# Fitting a minibinder to the polar groove of a Ryr domain protein

This site posed the problem of placing greasy and polar side chains close together. The target, a ryanodine receptor Ryr domain-containing protein, offered a groove lined with aromatic, hydrogen-bonding and charged groups, flanked by loops carrying both acids and bases. Every structure here was predicted, and every change in binding was a computational model's judgment rather than a measurement.

The target sequence, possibly one domain of the protein: MNQNIELIAKVCHSVNKAYCESINDFSQVDWEDAPEWQVDSAINGVKYHLENDVTPEQSHESWLKQKLEEGWVYGKEKDAELKTHPCIMRYDELPKRQQAKDKLFKSVVDSFKGQQHV

The 64-residue starting binder: MAGLSRRERRESERAYRRRLRRARRRLRRLRRQALRNGGGDPMAAFPPEEQEMIRLADMNDDYF

Predicted complex (target, then binder):
């Protein structure tokens, strides 16, 4: 169970890195070099999608509700001390690029849940 | 980036990440100063490419 979760998270991260590069974002490092907070974020996301059958929109709205309850607000810069985040908005207000990332994450997790078609 | 060797691509990506880290640190410092001085948006004065680098990274780092 735990080893499958980490494998799925690694695949999700690899897909995210490739997608970012396709839009000229080279900020992402390989999984083996990723900071612990990002590894934890990916693992938590995989667990969430394995435990719940939610759409990308539902997943984002759940995250958003939690952030708003914690006092986070929209800001162009992500800043944990000020509790600002650029994705503090409804799913349908997110840029298409960001919606695509949410769809990709769920699609990877789902492929491990439903088995590969032969 | 067509035509770059693997080593050249790795070095270019590391330079990108170094520039991003430096820009993020500078922006946090300037934003703290602006808050003490009644606001403002120091990001607007950064080179447009650095603004985009920061925006993309801030949106793309988190999964959940």
């Amino acid at each position: 169970m735990n080893q499958n979760i980490e494998l799925i998270a690694k695949v999700c991260h690899s897909v995210n890195k490739a997608y970012c590069e396709s839009i000229n974002d080279f900020s992402q490092v390989d999984w083996e070099d990723a900071p612990e907070w990002q590894v934890d974020s990916a693992i938590n996301g995989v667990k969430y999608h394995l435990e719940n059958d939610v759409t990308p929109e539902q997943s984002h709205e759940s995250w958003l509700k939690q952030k708003l309850e914690e006092g986070w607000v929209y800001g162009k810069e992500k800043d944990a001390e000020l509790k600002t985040h650029p994705c503090i908005m409804r799913y349908d207000e997110l840029p298409k690029r960001q919606q695509a990332k949410d769809k990709l994450f769920k699609s990877v997790v789902d492929s491990f849940k439903g088995q590969q078609h032969v | 980036m067509a035509g770059l060797s693997r080593r050249e691509r790795r070095e270019s990506e590391r330079a990108y990440r170094r520039r991003l880290r430096r820009a993020r640190r500078r922006l946090r410092r300037l934003r703290r100063q602006a808050l003490r001085n009644g606001g403002g948006d120091p990001m607007a004065a950064f080179p447009p490419e650095e603004q985009e680098m920061i925006r993309l990274a801030d949106m793309n780092d988190d999964y959940f």

The binder laid its first helix across the target's loops around Phe26 and Glu77, while its second helix and C-terminal tail reached into the groove. Each variant was made from, and compared with, the best design so far, called the template.

## The first helix and the flanking loops

Variant 1 changed the binder's leucine 20 to isoleucine, arginine 32 to asparagine and aspartate 62 to serine. Leu20 had rested on the target's Ser27, Arg32 had paired with its Asp79 and Glu81, and Asp62 had engaged its Lys78 and His85. The predicted consequence was much weaker binding. The model could not place the binder reliably, so no single mutation could be blamed.

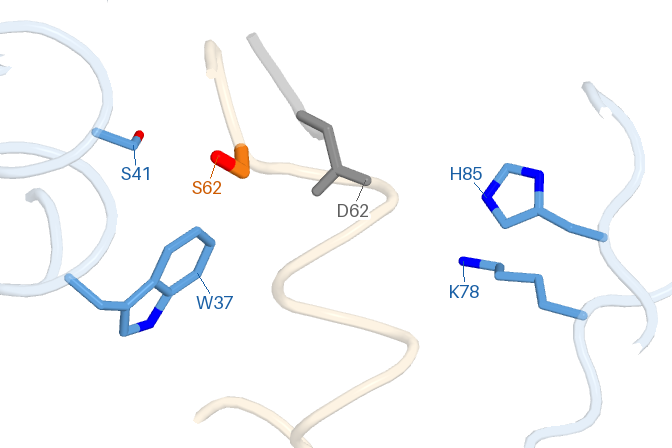
Aspartate 62 to serine near the target's Trp37, Ser41, Lys78 and His85, with the old side chain gray, the new one orange and target residues blue. Dashes in these pictures mark polar contacts in a single prediction; the text goes by what most predictions agree on, which may be fewer bonds.

Variant 2 changed tyrosine 16 to leucine, replacing a ring that lay against the target's Phe26 and Ser27. Binding was expected to be weaker than the template's. Leucine only grazed Phe26, probably lacking the reach and flat face to cover this patch.

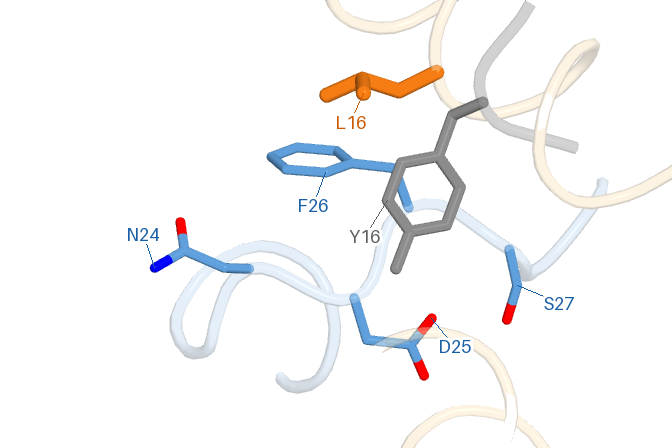
Tyrosine 16 to leucine beside the target's Asn24, Asp25, Phe26 and Ser27.

Variant 3 combined arginine 17 to leucine, arginine 28 to asparagine and methionine 59 to leucine. Arg17 had hydrogen-bonded to the backbone of the target's Phe26, Arg28 had no lasting partner, and Met59 had nestled among the target's Pro86, Cys87, Pro95 and Gln98. In the model, the combination seemed to hurt. Leu17 lost the hydrogen bond, and Leu59 packed only against Pro86, though its backbone still bonded to Gln98. Either loss might have outweighed the polar contacts gained elsewhere.

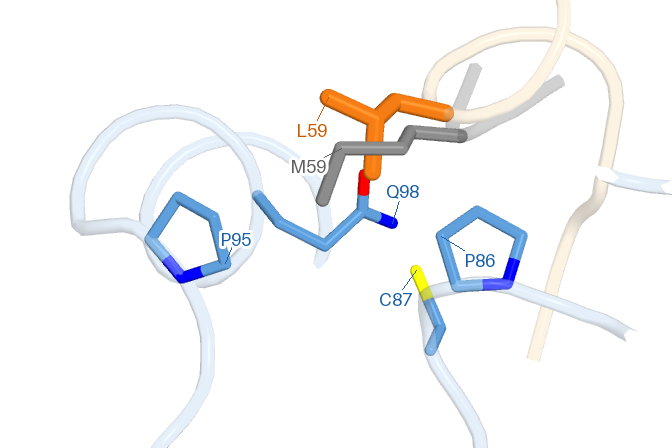
Methionine 59 to leucine among the target's Pro86, Cys87, Pro95 and Gln98.

Variant 4 changed arginine 32 to leucine alone, at a position that bridged to the target's Asp79 and Glu81 and leaned on its Leu82. The predicted result was preserved binding. Leucine made no persistent contact, so those salt bridges apparently contributed little, as is common where water competes for the charges.

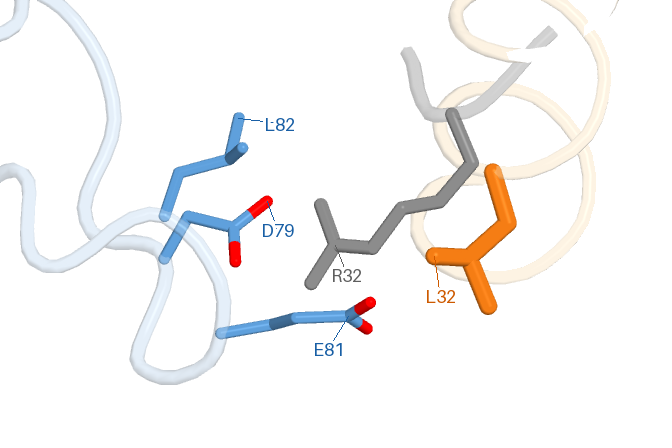
Arginine 32 to leucine opposite the target's Asp79, Glu81 and Leu82.

## The C-terminus and the edges of the site

Variant 5 changed phenylalanine 64 to serine. The terminal ring had sat against the target's Gly45, Tyr48 and Ser59, with its backbone bonded to Ser41. Binding was expected to be stronger, and this became the template. Ser64 hydrogen-bonded to the target's Asp102, touched its Trp63 and made a backbone bond to its Ser59. A small polar residue probably settled into this part of the groove more easily than a ring.

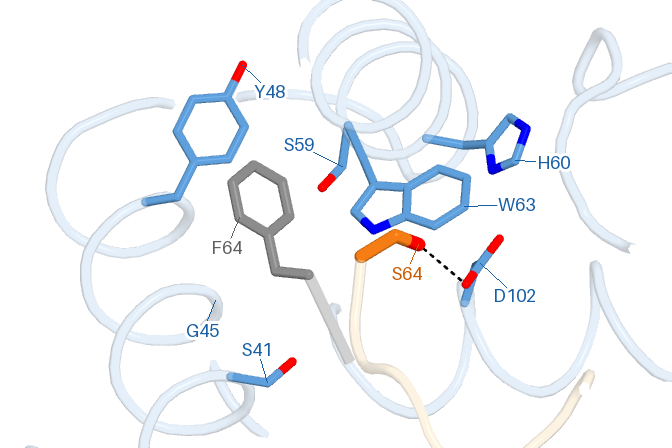
Phenylalanine 64 to serine amid the target's Ser41, Gly45, Tyr48, Ser59, His60, Trp63 and Asp102.

Variant 6 changed arginine 17 to lysine, aspartate 41 to serine and leucine 56 to methionine. Arg17 had spanned the target's Phe26, Ser27 and Val29, Asp41 had paired with its Lys76, and Leu56 had touched its Asp25. Together they seemed to hurt predicted binding. Lys17 kept the bond to the Phe26 backbone but left Ser27 and Val29, Ser41 lost the salt bridge, and Met56 stayed on Asp25. Contacts in the tail also shifted, leaving the cause uncertain.

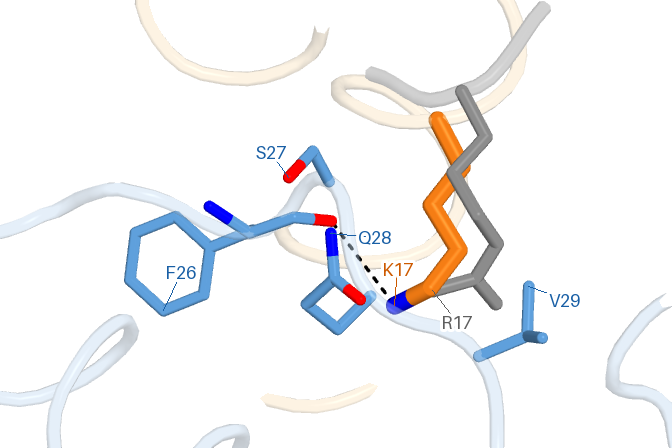
Arginine 17 to lysine beside the target's Phe26, Ser27, Gln28 and Val29.

Variant 7 changed methionine 43 to asparagine, in the binder's connecting loop, where methionine lay against the target's Glu77. The modelled consequence was weaker binding. Asparagine did hydrogen-bond to Glu77, but an exposed bond may have been a poor trade for nonpolar contact.

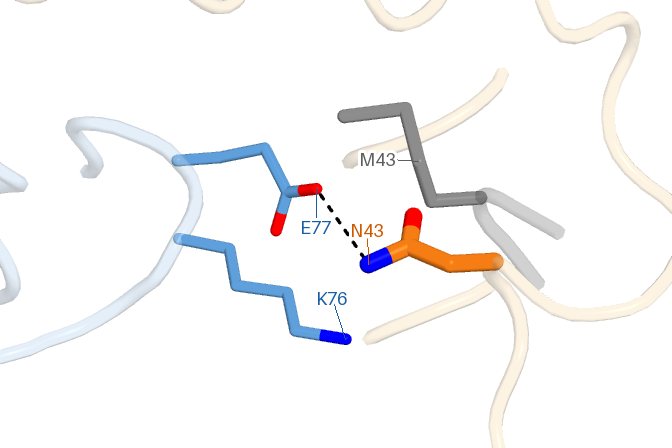
Methionine 43 to asparagine near the target's Lys76 and Glu77.

Variant 8 changed arginine 55 to glutamate, reversing a charge that had no regular partner on the target. Binding was expected to be on par with the template's. Glutamate found no partner either, suggesting that charge mattered little here.

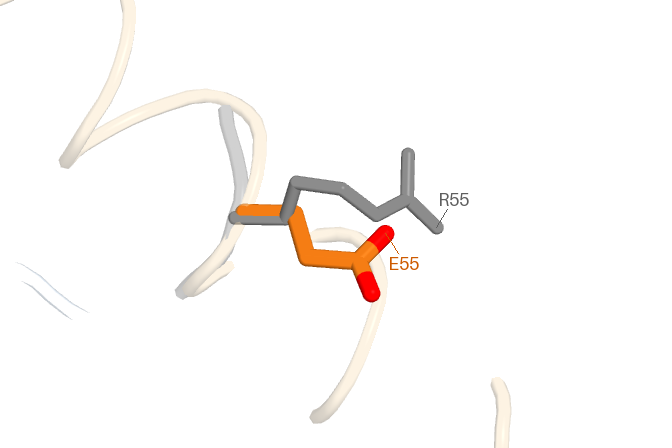
Arginine 55 to glutamate, with no target residue close enough to be drawn.

Variant 9 changed arginine 17 to methionine alone, at the residue that bonded to the target's Phe26 backbone and covered Ser27 and Val29. The change seemed to hurt in the prediction. Methionine touched only Ser27. Given the leucine and lysine variants, arginine's advantage probably lay in supplying both a hydrogen bond and broad packing.

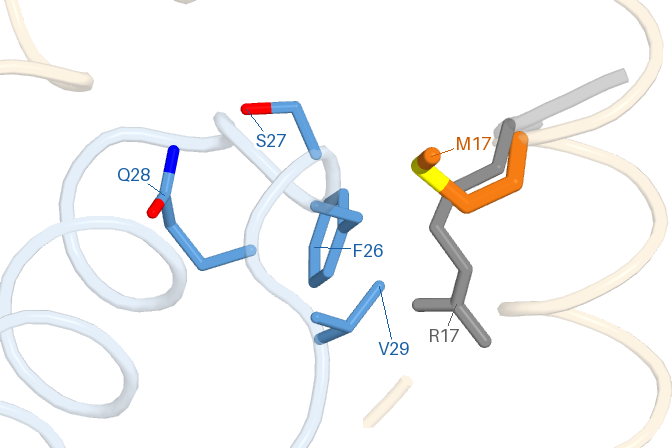
Arginine 17 to methionine beside the target's Phe26, Ser27, Gln28 and Val29.

## The tail in the groove

Variant 10 changed aspartate 41 to glycine, aspartate 58 to glutamate and aspartate 62 to histidine. Asp41 had paired with the target's Lys76, Asp58 had bonded to its Lys78 backbone, and Asp62 had engaged Lys78 and His85. The predicted consequence was far weaker binding, with no trustworthy placement of the binder. Disturbing several holds on one lysine-rich loop may have been too much, though none was tested separately.

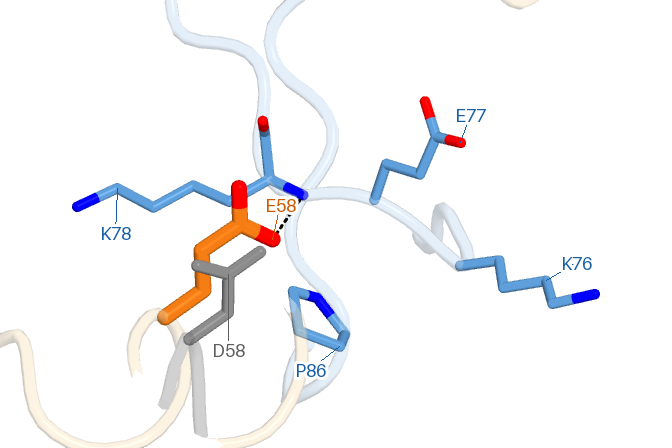
Aspartate 58 to glutamate near the target's Lys76, Glu77, Lys78 and Pro86.

Variant 11 changed methionine 59 to serine, asparagine 60 to tyrosine and tyrosine 63 to methionine. Met59 had filled the target's pocket between Pro86 and Pro95, and Asn60 had bonded to its Asp25. Tyr63 had bonded to the target's His13 and Asn16 while packing against Gln38, Ser41, Ala42 and Phe105. Binding was expected to fall below the template's. Ser59 made only glancing contacts, and Met63 left the tyrosine's pocket for the target's Trp63. Tyr60 formed new bonds to the target's His60 and Asp102, which apparently did not make up for the vacated pockets.

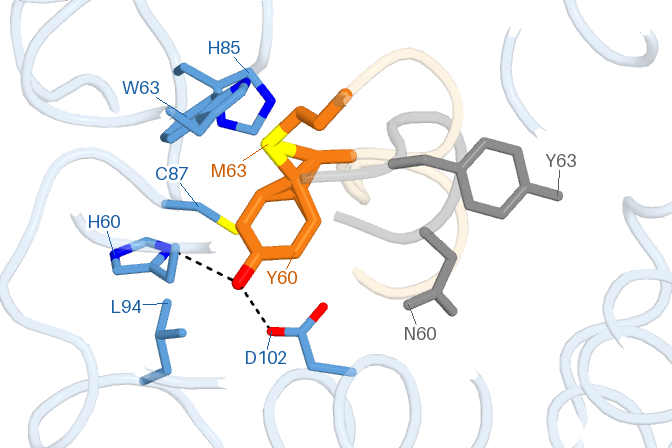
Tyrosine 63 to methionine and asparagine 60 to tyrosine, with the old binder laid onto the new pose, near the target's His60, Trp63, His85, Cys87, Leu94 and Asp102.

Variant 12 combined arginine 25 to proline, arginine 55 to glutamate and aspartate 61 to arginine. Neither arginine had held the target, while Asp61 had bonded to its Gln28 and Gln38 and touched Trp37. The set seemed to help predicted binding and became the template. Arg61 formed a salt bridge with the target's Asp102, bonded to its His60 and Gln98 backbone, and lay against its Trp63 and Cys87. Pro25 stayed clear of the target, and Glu55 merely brushed Lys76. A long cation suits such an acidic, aromatic recess, making Arg61 the likeliest contributor, although it was not isolated.

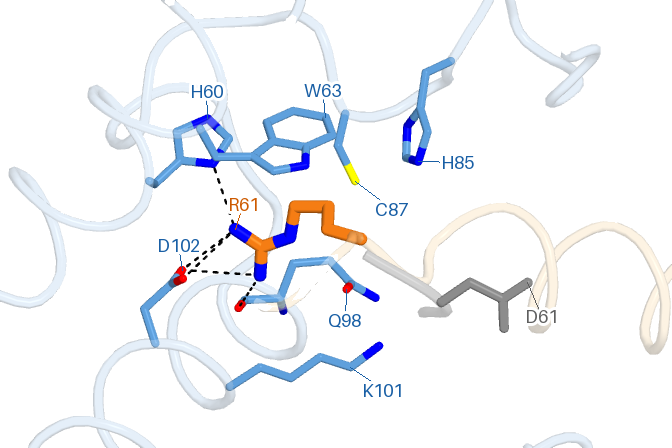
Aspartate 61 to arginine, with the old binder laid onto the new pose, among the target's His60, Trp63, His85, Cys87, Gln98, Lys101 and Asp102.

## Around the rim and the mouth of the groove

Variant 13 changed glutamate 13 to alanine, arginine 21 to alanine and glutamate 55 to lysine. Glu13 had sat near the target's Glu21, Arg21 had no partner, and Glu55 had skimmed the target's Lys76. The computed consequence was stronger binding, and all three mutations were carried forward. Ala13 lightly touched the target's Phe26, Ala21 and Lys55 made no lasting contact, and the binder's Arg31 gained packing on Asp79. Relief of repulsion from Glu21 was a plausible but unproven reason.

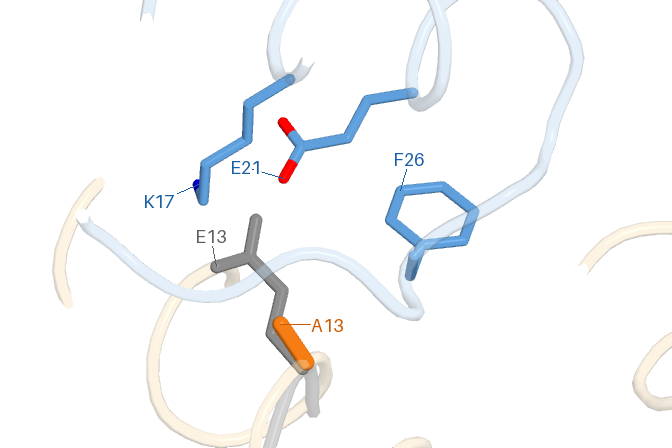
Glutamate 13 to alanine near the target's Lys17, Glu21 and Phe26.

Variant 14 changed arginine 32 to lysine, opposite the target's Asp79, Glu81 and Leu82. Binding was expected to match the template's. Lysine kept only the bridge to Glu81, again suggesting an undemanding position.

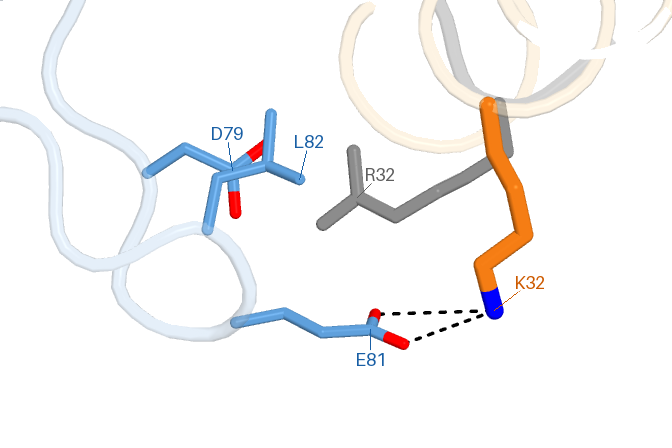
Arginine 32 to lysine opposite the target's Asp79, Glu81 and Leu82.

Variant 15 changed arginine 17 to threonine. In this template, arginine covered the target's Ser27 and Val29 and bonded to its Gln28 backbone. The mutation seemed to hurt modelled binding. Threonine scarcely reached Phe26 and Val29, and was presumably too short for either job.

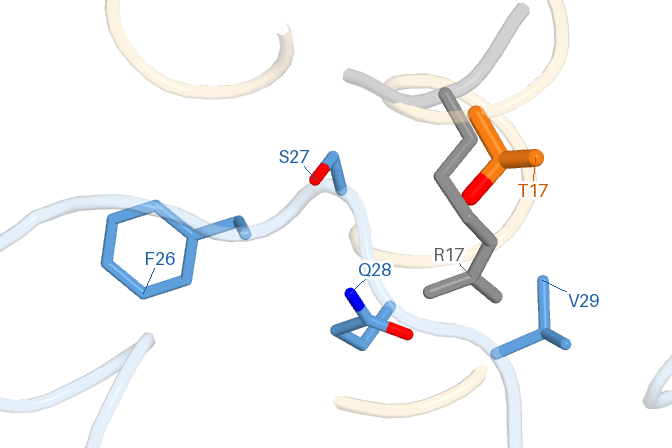
Arginine 17 to threonine beside the target's Phe26, Ser27, Gln28 and Val29.

Variant 16 changed asparagine 60 to isoleucine. Asn60 had bonded to the target's Asp25 and Lys101 through its side chain, and to Lys78 and His85 through its backbone. The predicted consequence was much weaker binding, and no dependable pose emerged. Isoleucine cannot replace the amide's hydrogen bonds, and its branching may also have disfavored the tail's conformation.

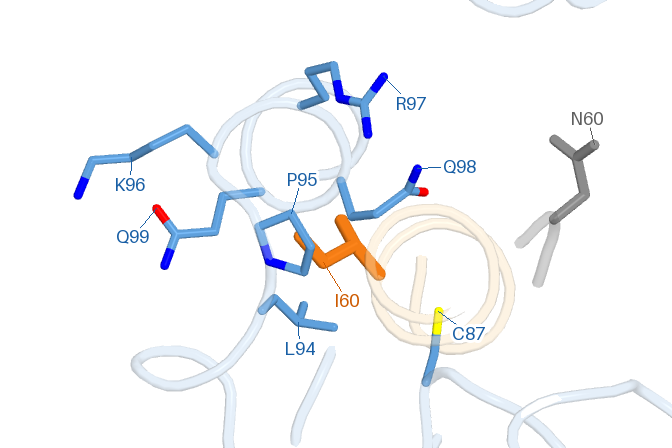
Asparagine 60 to isoleucine, with the variant laid onto the earlier design's pose, near the target's Cys87 and Leu94 through Gln99.

Variant 17 changed leucine 27 to phenylalanine, arginine 32 to histidine and aspartate 62 to serine. Leu27 had grazed the target's Glu77, Arg32 had bridged to its Asp79 and Glu81, and Asp62 now paired with its Lys67. Binding was expected to be about level with the template's. Phe27 packed against Glu77, His32 bonded to Asp79, and Ser62 bonded to the target's Trp63, perhaps offsetting the lost salt bridges. Serine 62 was thus tolerated here, though it had faced different partners in variant 1.

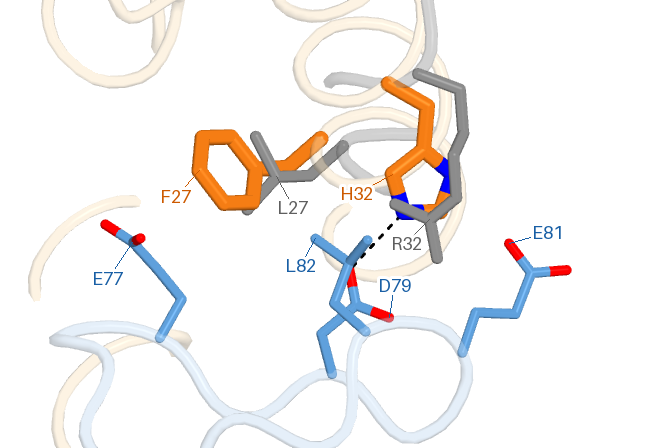
Arginine 32 to histidine and leucine 27 to phenylalanine near the target's Glu77, Asp79, Glu81 and Leu82.

## What the site favored

The best design was variant 13, with a confidently modelled interface and far stronger predicted binding than the start. It differed from the start by Ala13, Ala21, Pro25, Lys55, Arg61 and Ser64.

Its sequence: MAGLSRRERRESARAYRRRLARARPRLRRLRRQALRNGGGDPMAAFPPEEQEMIKLADMNRDYS

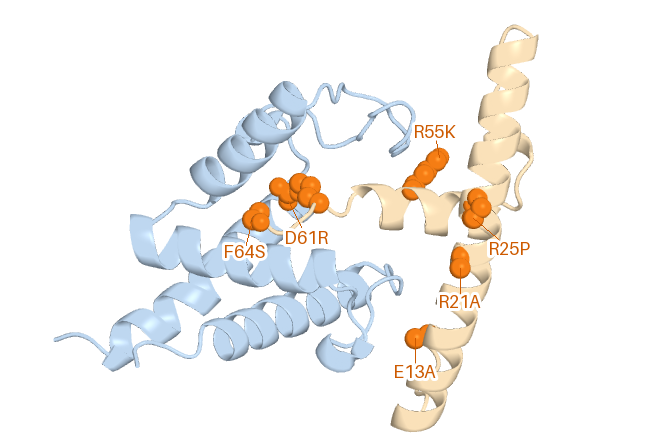
The whole final complex, with the target pale blue, the binder pale orange and side chains that differ from the start as orange spheres.

The predictions favored a tail that met the groove's polar groups closely. Binder position 60 wanted a hydrogen-bonding amide, and position 64 did better with serine than with a bulky ring. Arg61 suited the recess around the target's Asp102 and Trp63, while Met59 and Tyr63 filled the pockets by Pro86 and His13, although the evidence for those three came from combined mutations.

On the first helix, the predictions favored an aromatic residue at 16 and arginine at 17 against the target's Phe26 loop. In the connecting loop they preferred methionine to asparagine at 43. Positions 32 and 55 were permissive. The things to avoid were a branched hydrophobe at 60, shorter side chains at 16 and 17, simultaneous changes to the aspartates at 41, 58 and 62, and possibly an acid facing the target's Glu21.